# Shaping a minibinder for a YueH-like protein

The target is a YueH-like protein from Jeotgalicoccus, or possibly one domain of it.

Target sequence: MLTQTIKFNGTDCTAYTAKYEDTYIISIPELGFSMQMDSNQSDEEMTEELIMHLFTLLDEDESSYAAEVIQSAIKAEQGDNNGY

Its site is mostly helical. Acidic E44, E45, E48 and E49 lead into a largely nonpolar patch around I51, M52, F55 and T56, with E60 beyond. A 71-residue minibinder meets this surface with two helices.

Starting binder: MSPAERAALIARIERLQRKRAGQIAGFEFYVALARRTGSPYAKRRARNYFDVKNYSQRLIDRKIAKLEASQ

Backbone model:
């Protein structure tokens, strides 16, 4: 399970990301936010999914920032497994 | 762009169009609810759906442009 700190105008939230089968499950308890998405998508597609879901609670700039933080952690984890 | 990459892009555009259709339906639902009830939450939800359908349209436009540039 991955954990990332997301800062919003001086306030910190923690994003929790877990992979279960072919699904990423993302939770940000401080926002009351949770979602699921297919893990077999490209980095771009996953970022777009994250933004579209976060838009229900955040503005576009906040959604984009949070999505980038979460996706970068996912990419780093996948990159460690990519080659070997 | 490879044929496989082109097909994947077309499929992605189609998925985004379906998602946007749902966002439009969400917008229409919450506009109607706000009109019936005066609920501030319904107004806020309608705004969120309005904004995200426009975001989805921007994504679709970018991907269509990428598709056309690859011809």
């Amino acid at each position: 399970m991955l954990t990332q700190t997301i800062k919003f105008n001086g306030t910190d939230c923690t994003a929790y990301t877990a992979k279960y089968e072919d699904t990423y499950i993302i939770s940000i308890p401080e926002l009351g936010f949770s979602m699921q998405m297919d893990s077999n998508q490209s980095d771009e597609e996953m970022t777009e999914e994250l933004i579209m879901h976060l838009f229900t609670l955040l503005d576009e700039d906040e959604s984009s920032y949070a999505a980038e933080v979460i996706q970068s952690a996912i990419k780093a984890e996948q990159g460690d497994n990519n080659g070997y | 762009m490879s044929p496989a990459e082109r097909a994947a892009l077309i499929a992605r555009i189609e998925r985004l169009q379906r998602k946007r259709a749902g966002q439009i339906a969400g917008f229409e639902f919450y506009v109607a609810l706000a009109r019936r009830t005066g609920s501030p939450y319904a107004k806020r939800r309608a705004r969120n759906y309005f904004d995200v359908k426009n975001y989805s349209q921007r994504l679709i436009d970018r991907k269509i442009a990428k598709l056309e540039a690859s011809q």

Every structure and outcome here is a computed prediction, not a measurement. Each round makes replacements in the parent sequence, meaning the best design so far, and is judged against it.

## Round 1: N48T and L59R

What happens when the binder's second helix takes both N48T and L59R?

Result: The modelled interaction gets much weaker. In the parent sequence, N48 hydrogen-bonds to the backbone of target T56, and L59 rests against target E48. The variant cannot be placed reliably, and neither replacement can be blamed alone.

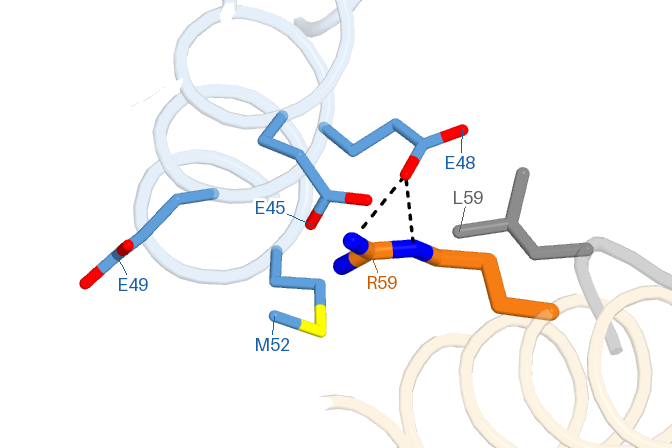
L59R, with the old side chain in gray, the new in orange, and target E45, E48, E49 and M52 in blue. In every panel, a dashed line is a polar contact in that particular model; a bond that most other predictions lack is treated as absent in the text.

## Round 2: V52Y

Binder V52, on the second helix, sits against target M52 and F55. How does tyrosine fare there?

Result: V52Y greatly weakens the modelled interaction. Tyrosine keeps both partners, reaches target T56 and hydrogen-bonds to the backbone of target M52, while binder R45 and N48 gain bonds to the target backbone. These contacts do not explain the loss, though the ring may be too bulky.

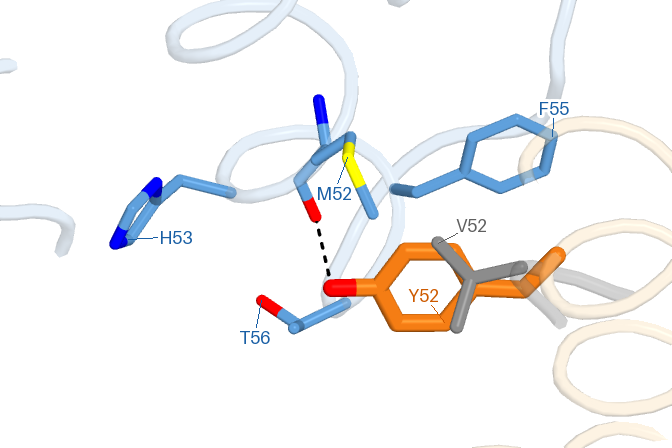
V52Y beside target M52, H53, F55 and T56.

## Round 3: V52K

What about a flexible, charged lysine at the same position?

Result: The modelled interaction gets weaker. Lysine touches target F55 but not M52, and binder L16 and K19 lose that methionine too. K19's salt bridge to target E49 also goes, suggesting that a long, charged side chain here unsettles the neighboring helix.

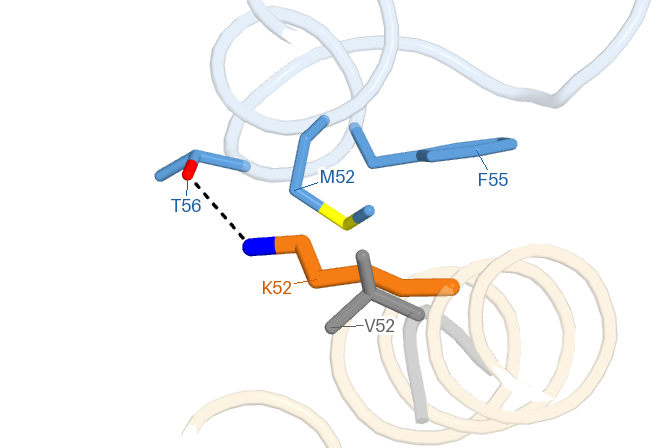
V52K with target M52, F55 and T56.

## Round 4: R12P and R45M

What comes of replacing one arginine on each binder helix, with R12P and R45M?

Result: The pair weakens the modelled interaction. Binder R12 forms salt bridges with target E45, E48 and E49, whereas proline only grazes E45. Binder position 45 hardly meets target T56 either way, so the lost bridges and proline's poor fit in helices are the likelier causes.

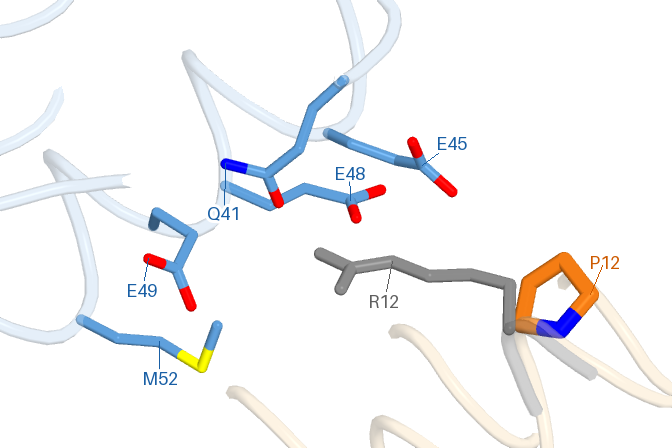
R12P near target Q41, E45, E48 and E49.

## Round 5: Y55R

How does the binder's second helix respond to Y55R?

Result: The modelled interaction becomes far weaker. Tyrosine lies across target I51, M52 and F55, and the arginine variant has no dependable predicted arrangement. An aromatic ring probably covers this nonpolar patch better than a charged chain.

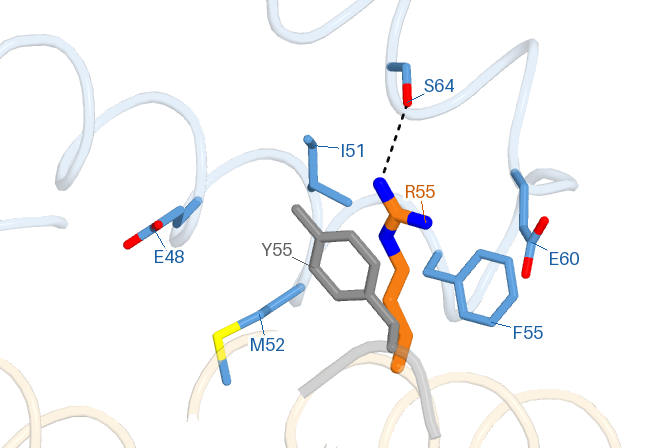
Y55R facing target I51, M52, F55 and E60.

## Round 6: R15K

Does R15K, which keeps a positive charge on the first helix, make a difference?

Result: The modelled interaction gets stronger, and R15K enters the parent sequence. Arginine's salt bridge to target E45 gives way to glancing contacts with target Q41 and E49. Elsewhere, binder R45 gains a hydrogen bond to the backbone of target T56, so the benefit may come from how the whole binder settles.

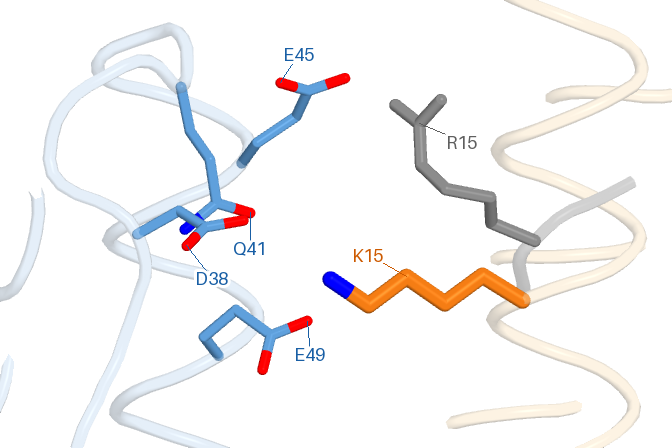
R15K among target D38, Q41, E45 and E49.

## Round 7: R45H and Y55N

What do R45H and Y55N do together on the second helix?

Result: They leave the modelled interaction much weaker. Gone are the arginine that bonds to target T56 and the ring that covers target I51, M52 and F55, and the new contacts are too uncertain to read. Round 5 makes the missing ring a plausible cause, but both replacements may contribute.

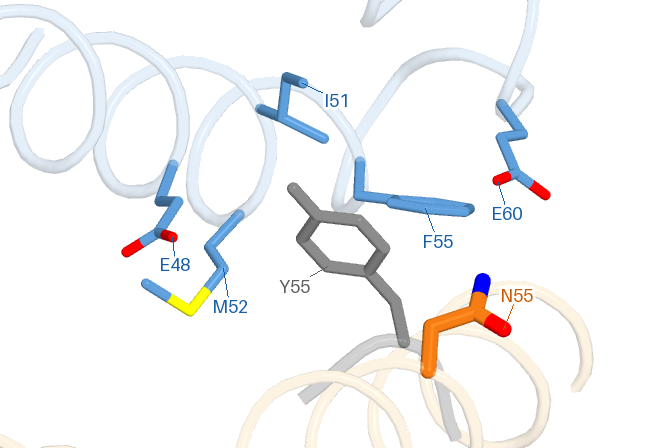
Y55N, overlaid on the parent sequence's pose, near target I51, M52 and F55.

## Round 8: N48I

How does nonpolar isoleucine compare with asparagine at binder position 48?

Result: With N48I, the modelled interaction is far weaker. Isoleucine still touches target T56, but its side chain cannot hydrogen-bond to that residue's backbone. Binder R45 loses its bond there too, suggesting that this edge of the site needs polar partners.

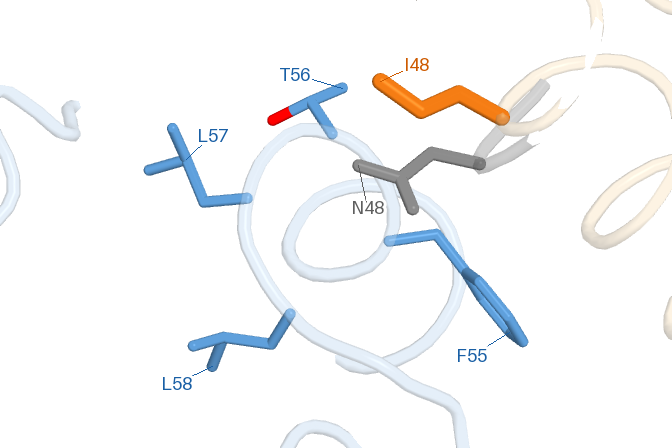
N48I alongside target F55, T56, L57 and L58.

## Round 9: Q23F and D51E

What follows from Q23F on the first helix and D51E on the second?

Result: The modelled interaction strengthens, and both replacements carry forward. Glutamine only brushes target M52, while phenylalanine presses against it and target T56. Binder E51 keeps aspartate's contact with target F55, and binder K19 adds packing against target E49. The extra nonpolar coverage may explain the gain, although neither replacement is tested alone.

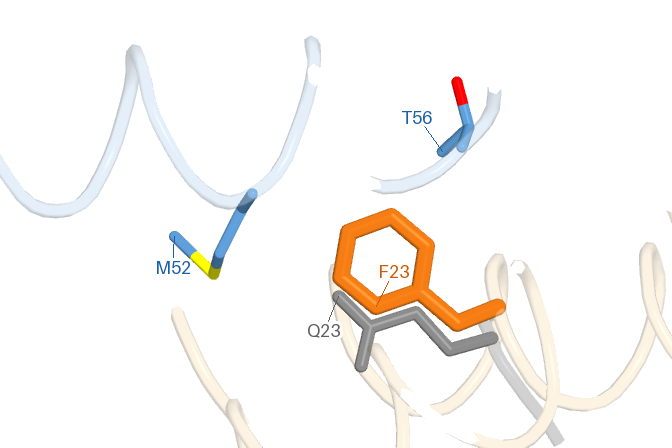
Q23F next to target M52 and T56.

## Round 10: Y55V

What if binder Y55 becomes a small, nonpolar valine?

Result: Y55V makes the modelled interaction much weaker. Valine loses target I51 and only skims M52 and F55. Binder K19 also leaves target M52, and binder K63 loses its salt bridge to target E44. New polar contacts with target Q41 and D38 apparently cannot make up for the ring's broad surface.

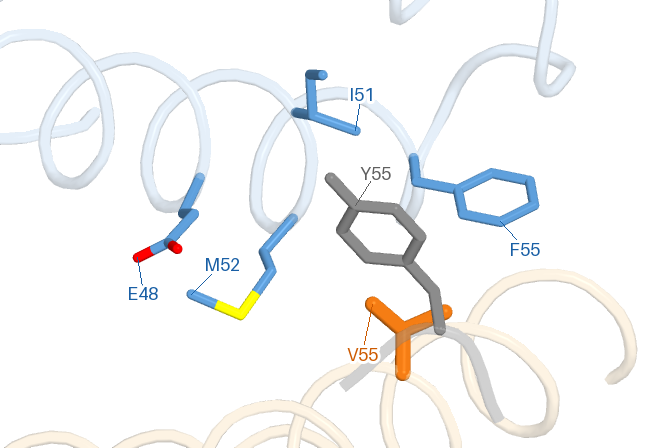
Y55V with target E48, I51, M52 and F55.

## Round 11: N48S and E51K

How does the second helix take a shorter polar residue, N48S, alongside a charge reversal, E51K?

Result: The modelled interaction weakens sharply. Binder positions 48 and 51 still touch target T56 and F55, respectively, while binder K19 loses target M52. So small a change in contacts does not account for the drop.

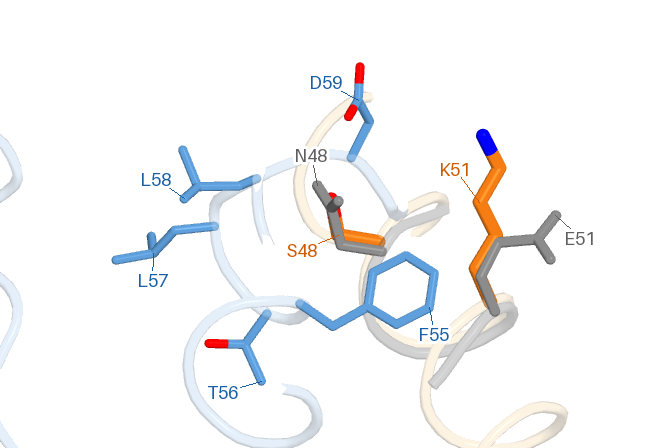
N48S and E51K near target F55, T56, L57, L58 and D59.

## Round 12: V52R

What does arginine do in place of binder V52?

Result: V52R gives a much weaker modelled interaction. Arginine lies against target H53 instead of M52 and F55. Binder L16 loses target M52, and binder F23 and R45 lose their contacts with target T56. The long side chain seems not to fit where valine sits.

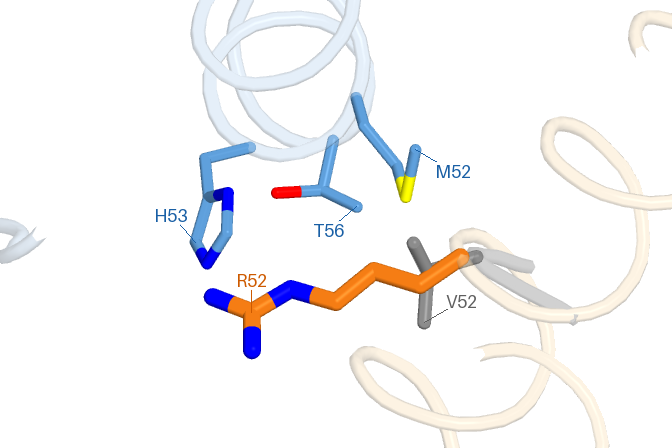
V52R, with the old binder overlaid on the new pose, beside target M52, H53 and T56.

## Round 13: K19F

What happens when K19F trades a charge for a ring on the first helix?

Result: The modelled interaction gets stronger, so K19F joins the parent sequence. Phenylalanine gives up the salt bridge to target E49, yet still lies against target E49 and M52 and adds H53. Binder R12 and K15 also gain hydrogen bonds to target Q41. Broader packing appears to outweigh the charge pair here.

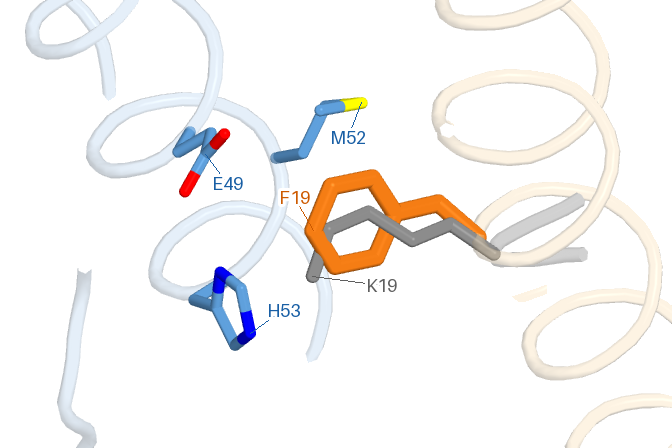
K19F facing target E49, M52 and H53.

## Round 14: V52F

How does phenylalanine fare at binder position 52?

Result: The modelled interaction is much weaker with V52F. Valine nestles against target M52 and F55, but the variant has no trustworthy placement. Tyrosine, lysine, arginine and phenylalanine are all larger than valine, which points to limited room.

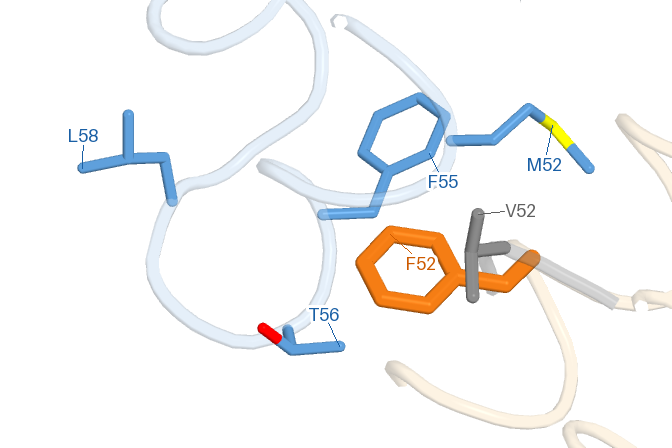
V52F near target M52, F55, T56 and L58.

## Round 15: Y55V and R58Y

What if Y55V and R58Y move the tyrosine one turn along the second helix?

Result: The modelled interaction weakens. Of tyrosine's three target partners, valine keeps only F55. Binder Y58 finds no lasting contact to replace arginine's salt bridge with target E60. The drop is milder than in round 10, but the parent sequence differs, so R58Y cannot be credited.

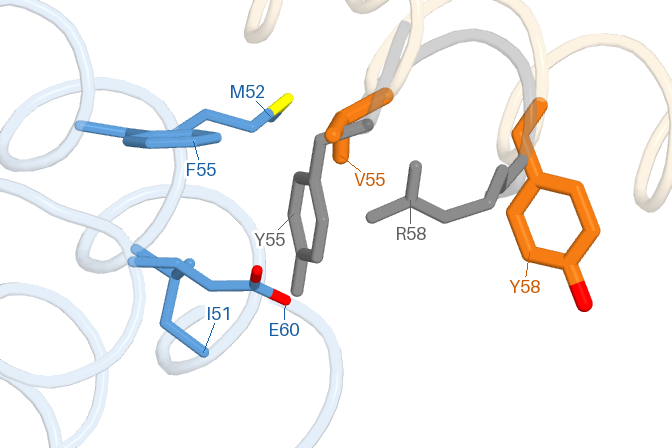
Y55V and R58Y with target I51, M52, F55 and E60.

## Round 16: R12K and L16R

What is the effect of R12K and L16R together on the first helix?

Result: A far weaker modelled interaction follows. Binder K12 touches target E45 but lacks arginine's hydrogen bonds and salt bridges. Binder R16 bridges to target E45, E48 and E49 and keeps leucine's contact with target M52. The contacts alone leave the large drop unexplained, though burying a charge beside methionine may be costly.

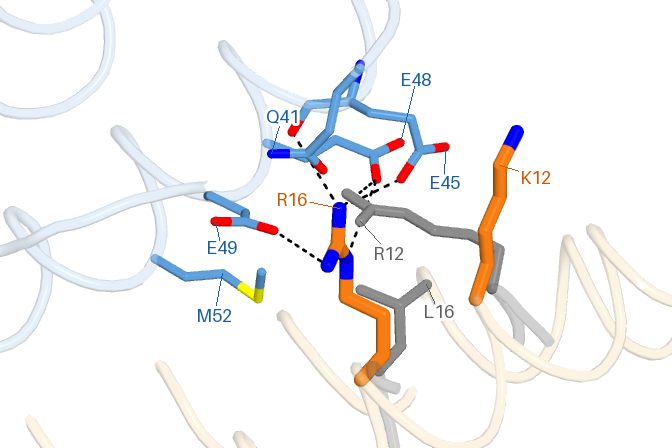
R12K and L16R among target Q41, E45, E48, E49 and M52.

## Round 17: R12M

How does long, uncharged methionine compare with binder R12?

Result: R12M makes the modelled interaction weaker. Methionine still touches target E45, but loses the salt bridges to target E48 and E49 and the hydrogen bonds to target Q41 and the E45 backbone. Binder K63 also loses target E44. In line with rounds 4 and 16, arginine's broad, charged tip seems to matter.

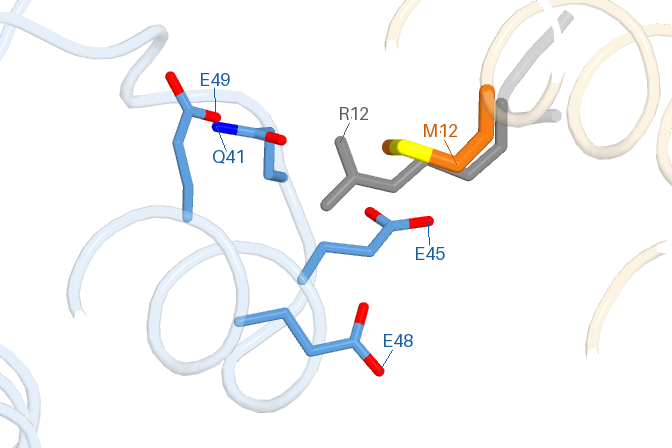
R12M beside target Q41, E45, E48 and E49.

## The design with R15K, K19F, Q23F and D51E

The best design of the series comes from round 13. Its interface is confidently predicted, and its modelled interaction is much stronger than the starting binder's.

Final binder: MSPAERAALIARIEKLQRFRAGFIAGFEFYVALARRTGSPYAKRRARNYFEVKNYSQRLIDRKIAKLEASQ

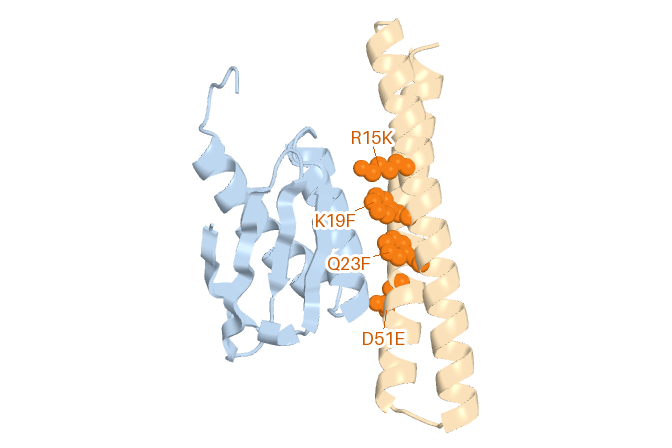
The whole complex, with the target in pale blue, the binder in pale orange, and the R15K, K19F, Q23F and D51E side chains as orange spheres.

## What this target wants from a binder

The predictions favor a nonpolar center over target M52 and F55. The binder supplies it with leucine at 16, aromatic rings at 19 and 55, and a compact valine at 52. Binder F23 extends that surface, though its benefit is seen only together with E51.

Around the center, they favor matching charges and hydrogen bonds. Binder R12, K15 and K63 meet the target's acidic side, and binder R58 pairs with target E60. Binder R45 and N48 bond to the backbone around target T56.

The changes to avoid, by these predictions, are enlarging binder position 52, removing the ring at 55, and giving up asparagine at 48 or arginine at 12. Positive charges at binder positions 16, 51 and 59 also look risky, although each appears only alongside another replacement.